Designing a small helical binder for a bacterial cysteine dioxygenase

The site on this cysteine dioxygenase from Bacillaceae poses a problem of mixed chemistry. Its strands and loops display aliphatic side chains beside tyrosines, charged residues and exposed backbone. A binder must cover the nonpolar patches without cutting polar groups off from water and leaving them unpaired.

Target sequence: MKLIESIKRIFDNIPSYEDVHLVQAVQDLNLTIEDISEYVVEPKELEYGRKVMYKSKDVEVIVVHLPSMAKTLIHDHGVSSGCILIVEGHVLNVLYQLKDKEPCPIYNQAQGFAKNDFFLVKKDTIHMMYNPSTSPTITFHVYSPPLKGGTVYHPPAK

Starting binder, 88 residues: MEKEELKKNKIELMKKVVENLEKKDKEEEVDLDEIEDVVEDYAKEKGLPRYSPPAVFVIRMVVFLYEDIPNPRNQIDLLKEVIKVLER

Backbone model:
Amino acid sequence: MKLIESIKRIFDNIPSYEDVHLVQAVQDLNLTIEDISEYVVEPKELEYGRKVMYKSKDVEVIVVHLPSMAKTLIHDHGVSSGCILIVEGHVLNVLYQLKDKEPCPIYNQAQGFAKNDFFLVKKDTIHMMYNPSTSPTITFHVYSPPLKGGTVYHPPAK
Amino acid sequence: MEKEELKKNKIELMKKVVENLEKKDKEEEVDLDEIEDVVEDYAKEKGLPRYSPPAVFVIRMVVFLYEDIPNPRNQIDLLKEVIKVLER
Repeated sequence: MKLIESIKRIFDNIPSYEDVHLVQAVQDLNLTIEDISEYVVEPKELEYGRKVMYKSKDVEVIVVHLPSMAKTLIHDHGVSSGCILIVEGHVLNVLYQLKDKEPCPIYNQAQGFAKNDFFLVKKDTIHMMYNPSTSPTITFHVYSPPLKGGTVYHPPAK
Repeated sequence: MEKEELKKNKIELMKKVVENLEKKDKEEEVDLDEIEDVVEDYAKEKGLPRYSPPAVFVIRMVVFLYEDIPNPRNQIDLLKEVIKVLER
């Protein structure tokens, strides 16, 4: 069965799109790097590659490729929550927090993850992903609802 | 340099950078010249070129910290988490 067909079957039939069910659905896929290797793209305009594998009205599934020392922008996910699986490599999830409607988010903490770890992003989570290693990192992201209207933040000018 | 040796050297150098940052006053900003001195001293100690792979890696990470995470306590916190994840 093609991976896309498995994703559609699993994610179209979960009880709800709450975090616990997203995590279980990702775990039920039993992903390996070989399963998603054709969705791993090279960076073009950003430091990382990004390819949408699957999108329905309820979920969006994305593969991210962070080469050595690459980072994402500091961003949120609008109204969406998500589950992010480390398929290969290491990643630092750097969390930020807004205070009292400030336009510049403030560093809160960093969390390290390796192959087969996962982490969640909530509706109000602001973060940046960073590959601190010399090898590529490949992550598998599931968002619900599909990503729409997220904000990109800039670090404080100082 | 082999991948395992590169990883070890990066971790050792990052620990020396953390030690340097911990000696500074809590509100003192990152001094890139001082970090370059830490990197240069490490290279001399190991008999490595100044711009060896571990040095390049650490300098790029410190430039990221200088630009994106200005608070020294947060820089130390982040660097320690990098060391932990790379040691896994």

The structures and effects described here are computed predictions, and no binding was measured. The binder meets the target mainly through helices 3 and 4, with some help from helix 1. Each mutant is made from the best design so far, the incumbent, and is compared with it.

1. The edits are L to F at position 78 and V to I at position 85, and together they are predicted to be neutral. Both lie in helix 4. Binder L78 rests on target L92, V94 and Y107, whereas phenylalanine keeps L92 and trades the others for Y130. Isoleucine at 85 retains target H90, G112 and F113 and also reaches A114. The extra nonpolar bulk seems tolerated but unrewarded, and the starting design stays.

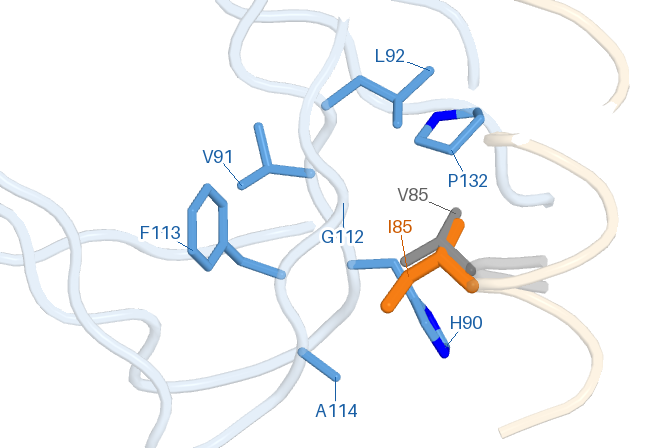
V to I at binder position 85 near target H90, G112, F113 and A114, with the old side chain gray, the new one orange and target residues blue. Only one of the repeated predictions is pictured each time, with dashes for its possible hydrogen bonds; only those that persist from model to model count as bonds in the text.

2. With I to K at position 69 and L to R at position 78, predicted affinity falls sharply. In the incumbent, binder I69, in the loop after helix 3, touches target Y107, as does binder L78. The mutant cannot be placed reliably, so its contacts are unknown. Putting positive charges against a largely nonpolar patch is a plausible cause, though the two edits cannot be separated.

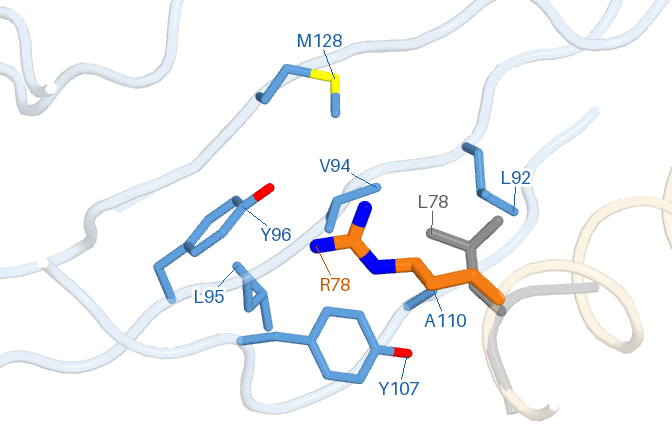
L to R at binder position 78, laid onto the incumbent's pose, near target L92, V94 and Y107.

3. Changing F to W at position 57 and L to F at position 86 leaves predicted affinity about level. Binder F57, in helix 3, lies against target M69 and P132. Tryptophan keeps M69, reaches T134 and hydrogen bonds to the P132 backbone. At the end of helix 4, phenylalanine adds target H90 to leucine's contacts with P132 and S133. Binder K10 loses target T134, however, and the new contacts bring no net advantage. Neither edit is kept.

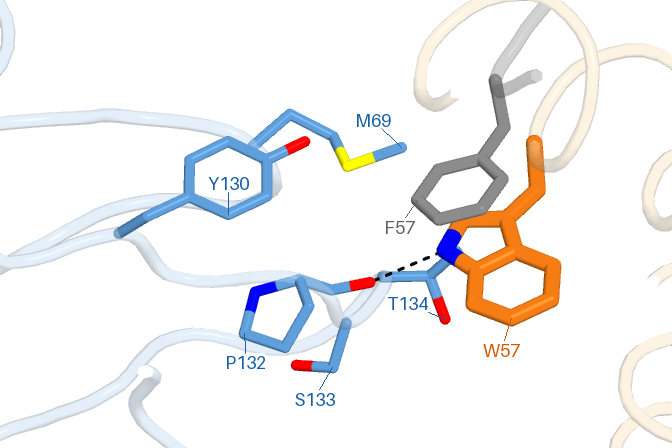
F to W at binder position 57, beside target M69, P132 and T134.

4. This mutant carries R to Q at position 60 and D to Q at position 68, and the calculation is indifferent to it. In helix 3, binder R60 leans on target M69, which glutamine only grazes. Residue 68 shifts from target P155 to K71. Neither charge appears essential in this setting, and the incumbent stands.

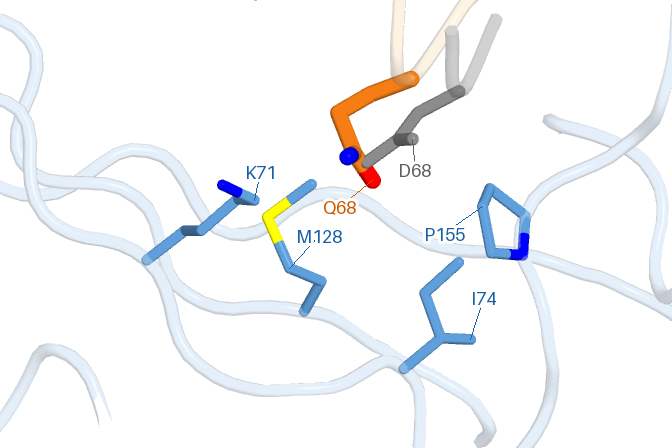
D to Q at binder position 68, with target K71 and P155.

5. The edits K to L at position 3, R to L at 60, L to Y at 78 and L to V at 86 are jointly predicted to weaken binding. Binder L3 gains target T134 and V86 keeps the old contacts, but L60 lets go of target M69. Tyrosine at 78 exchanges target V94 for A110 and Y130, and binder D77 loses its hydrogen bond to target Y107. Since phenylalanine was tolerated at 78, the added hydroxyl may be awkward there, but any of the edits could be responsible.

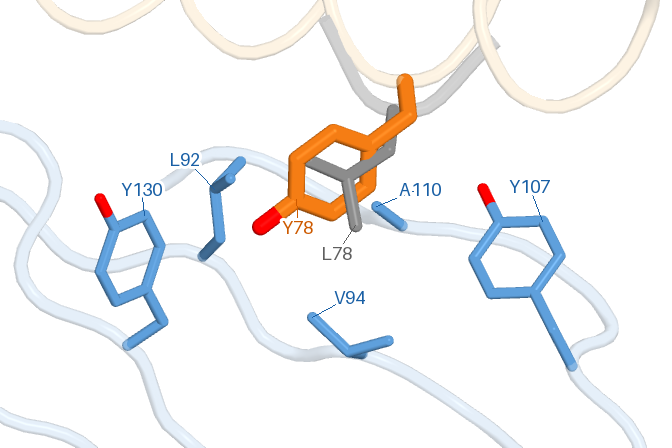
L to Y at binder position 78, among target L92, V94, Y107, A110 and Y130.

6. For L to S at position 6 with D to A at position 77, the predicted effect is neutral. Serine gives up the helix 1 contact with target T134, and alanine removes the hydrogen bond to target Y107. Both interactions thus look dispensable, perhaps because water readily replaces them. The starting design remains the incumbent.

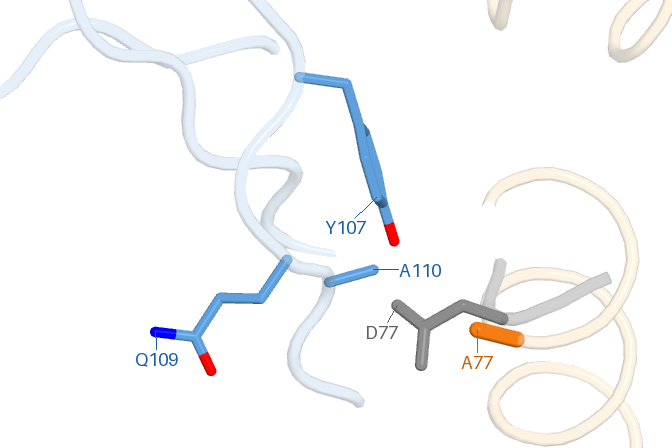
D to A at binder position 77, near target Y107.

7. Introducing F to H at position 57 and M to I at position 61 raises predicted affinity. Histidine keeps target M69, adds S133 and T134, and hydrogen bonds to the P132 backbone. One helical turn along, residue 61 moves from target Y130 to M69, while binder D68 now meets target K71. A compact polar ring may suit this loop, but tryptophan made the same hydrogen bond in a neutral mutant, so that bond alone is an unlikely explanation. Both edits are carried forward.

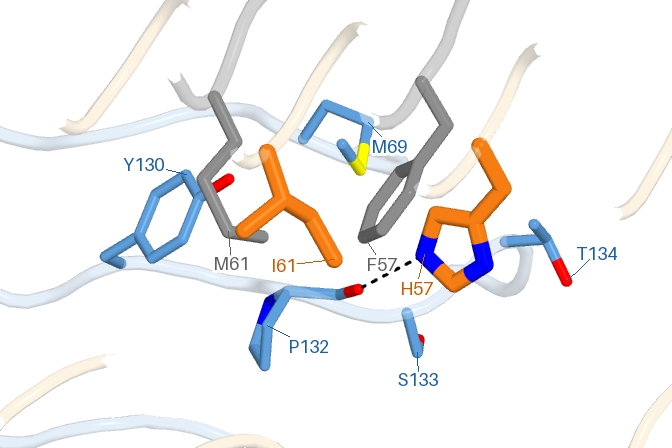
F to H at binder position 57 and M to I at 61, with target M69, Y130, P132, S133 and T134.

8. Here R to M at position 60, F to L at 64, Y to D at 66 and L to D at 78 are combined, and the calculation strongly disfavors them. No dependable pose emerges. In the incumbent, binder R60 touches target M69, F64 covers target K71, M128 and Y130, and Y66 only brushes target K158. Binder L78 sits on target L92, V94 and A110, where a carboxylate would be costly to strip of water. That reading agrees with mutant 2, although neither isolates position 78.

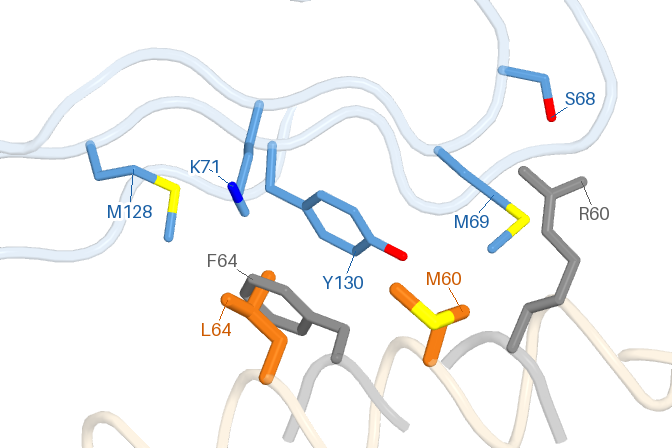
F to L at binder position 64 and R to M at 60, near target M69, K71, M128 and Y130.

9. H to Y at position 57 and I to S at position 69 are predicted to be deleterious. Tyrosine preserves the hydrogen bond to the target P132 backbone but loses S133 and T134. Serine hardly reaches target Y107, which isoleucine covered. Binder I61 also leaves target M69, and binder D68 loses its salt bridge to target K71. The cost may come from either end of helix 3, and the incumbent is retained.

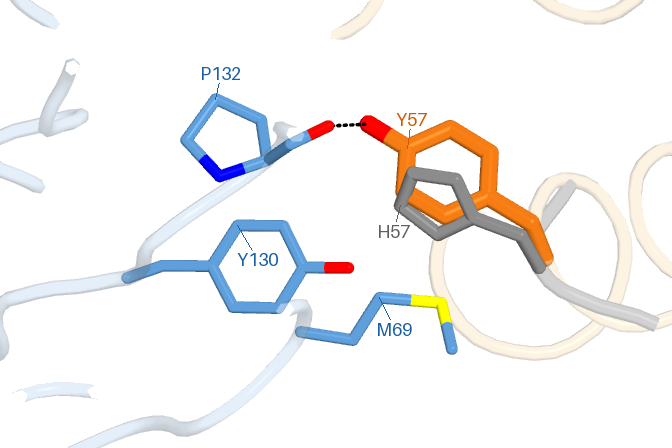
H to Y at binder position 57, with the old binder laid onto the new pose, beside target M69, Y130 and P132.

10. With F to D at position 64 and D to E at position 68, predicted affinity is higher. Aspartate replaces the phenyl ring's broad contact with a hydrogen bond to target Y130. The longer glutamate stays against target K71, takes over M128 and makes a hydrogen bond to Y96 that involves backbone. Binder K10 and R60 gain hydrogen bonds to the backbone of target P132 and M69, respectively, while binder H57 loses its bond to P132. A tyrosine hydroxyl and a nearby lysine plausibly make this patch welcoming to acids. The pair enters the incumbent.

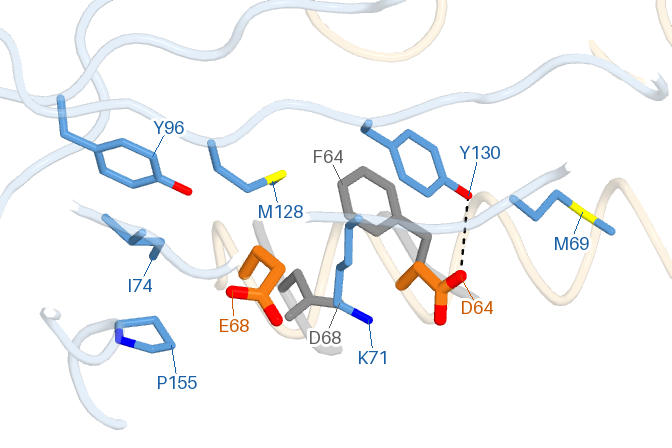
D to E at binder position 68 and F to D at 64, with target K71, Y96, M128 and Y130.

11. Pairing H to Y at position 57 with N to D at position 74 is predicted to weaken binding greatly. Tyrosine keeps target M69 and T134 and restores the bond to the P132 backbone, but binder K10 and R60 lose their hydrogen bonds to the target backbone. In helix 4, residue 74 touches target Y107 both before and after. The larger ring may displace its neighbors, or the new charge may sit badly.

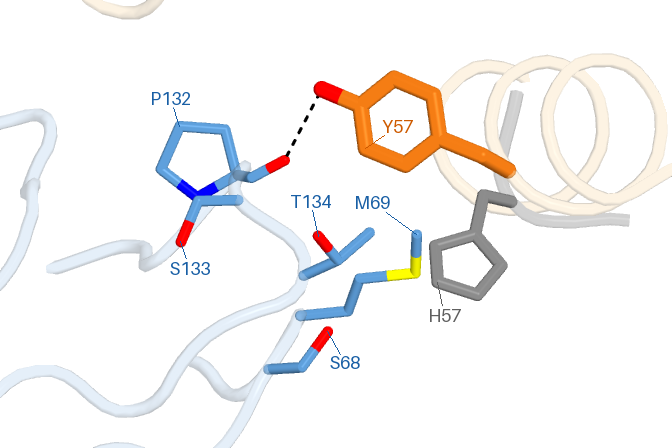
H to Y at binder position 57, near target M69, P132 and T134.

12. Y to D at position 51 and N to D at position 74 give a lower predicted affinity. Binder position 51, in a loop, has no lasting target contact in either form, and D74 still touches target Y107. Elsewhere, binder I61 and D64 pack less against target Y130, and binder E68 loses its bond to target Y96. Suspicion falls on position 74, where a carboxylate may suit an aromatic neighbor less than an amide does, though position 51 could act through the fold.

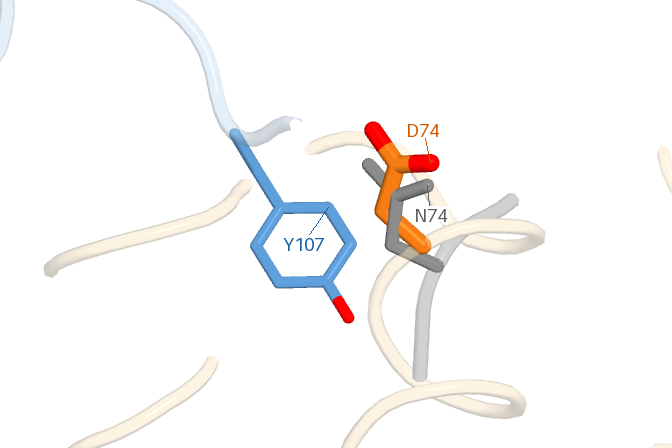
N to D at binder position 74, beside target Y107.

13. The edits K to M at position 10, M to L at 14, D to E at 77 and V to A at 85 are favored by the calculation. In helix 1, M10 keeps target T134 without lysine's hydrogen bond. Residues 14 and 77 have no persistent target contact before or after. Alanine at 85 gives up target H90 and F113 and touches only G112, while binder L65 gains target L92 and binder E81 gains target A110 and Q111. A small side chain may let helix 4 settle closer, but no edit can be credited alone. All four are carried forward.

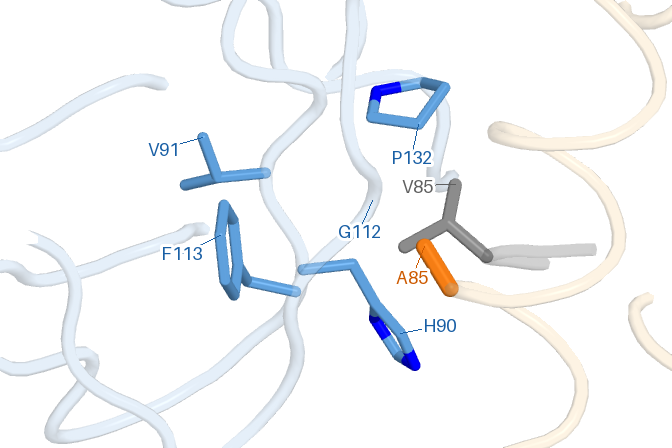
V to A at binder position 85, facing target H90, G112 and F113.

14. When R to E at position 60 accompanies N to D at position 74, predicted affinity is much lower. Glutamate still touches target M69, but its carboxylate cannot donate a hydrogen bond to the backbone as arginine did. D74 remains on target Y107. Glutamine at 60 was tolerated earlier, so added negative charge may matter more than the loss of arginine. The incumbent is unchanged.

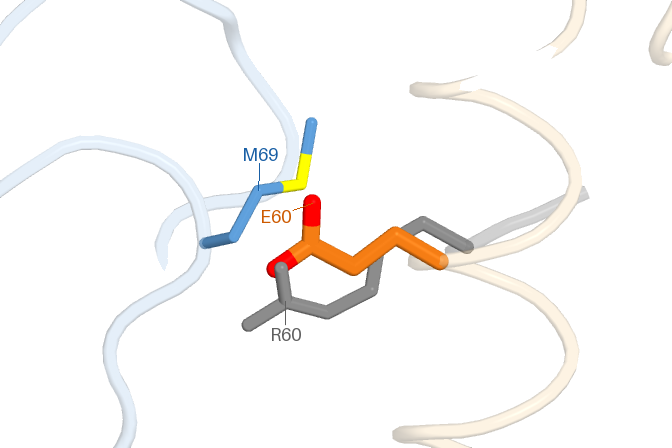
R to E at binder position 60, next to target M69.

15. N to D at position 74 with L to M at position 78 is predicted to be deleterious. Both residues keep target Y107, and methionine adds A110. Binder E68 gains a hydrogen bond to target Y96 but leaves K71 and M128. These contacts do not clearly explain the loss. Every mutant containing D74 is disfavored, which points to that edit without proving the case.

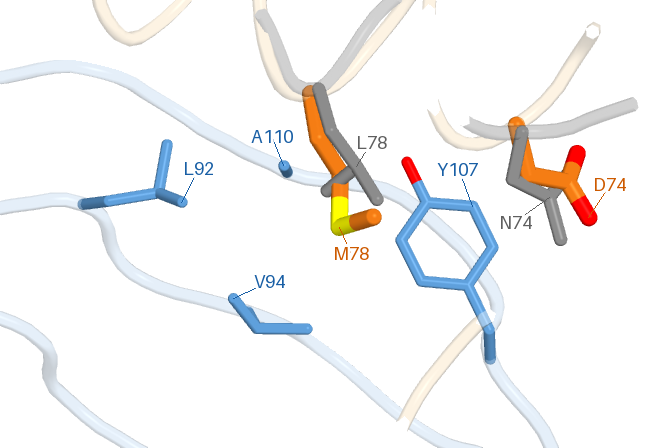
L to M at binder position 78 and N to D at 74, near target L92, V94, Y107 and A110.

The best design is mutant 13, which also carries the edits of mutants 7 and 10. Its predicted affinity is far higher than that of the starting design, and its interface is modelled with confidence.

Final binder: MEKEELKKNMIELLKKVVENLEKKDKEEEVDLDEIEDVVEDYAKEKGLPRYSPPAVHVIRIVVDLYEEIPNPRNQIELLKEVIKALER

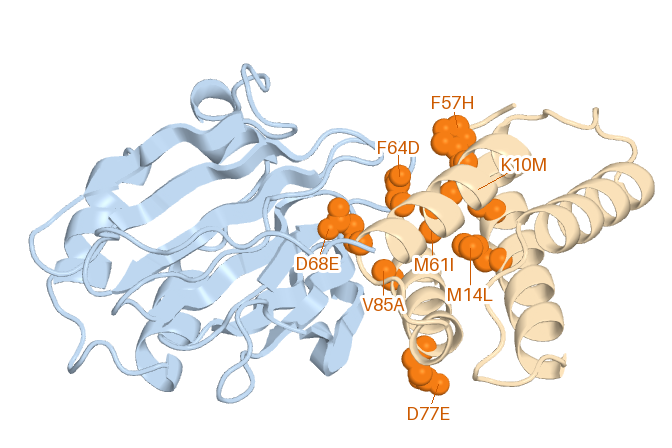
The final complex, with the target pale blue, the binder pale orange and side chains that differ from the start as orange spheres.

For this target, the predictions favor a nonpolar center bordered by well-placed polar groups, though the evidence comes from grouped edits. In helix 3, they favor histidine at 57 and isoleucine at 61 against target M69 and the loop around P132, with arginine at 60 bonding to the M69 backbone. Acids at 64 and 68 suit target Y130 and K71. Binder L65, I69, L78 and V82 supply nonpolar cover for the patch formed by target L92, Y107 and P132, and a neutral amide at 74 sits beside Y107. Alanine is enough at 85, facing target G112. Binder E81, bonded to the G112 backbone, and R88, paired with target D117, persist but were never varied.

The predictions argue against a charge at binder position 78, an acid at 60 or 74, tyrosine at 57, and lysine or serine at 69. Extra nonpolar bulk at 78, 85 or 86 brings no predicted gain.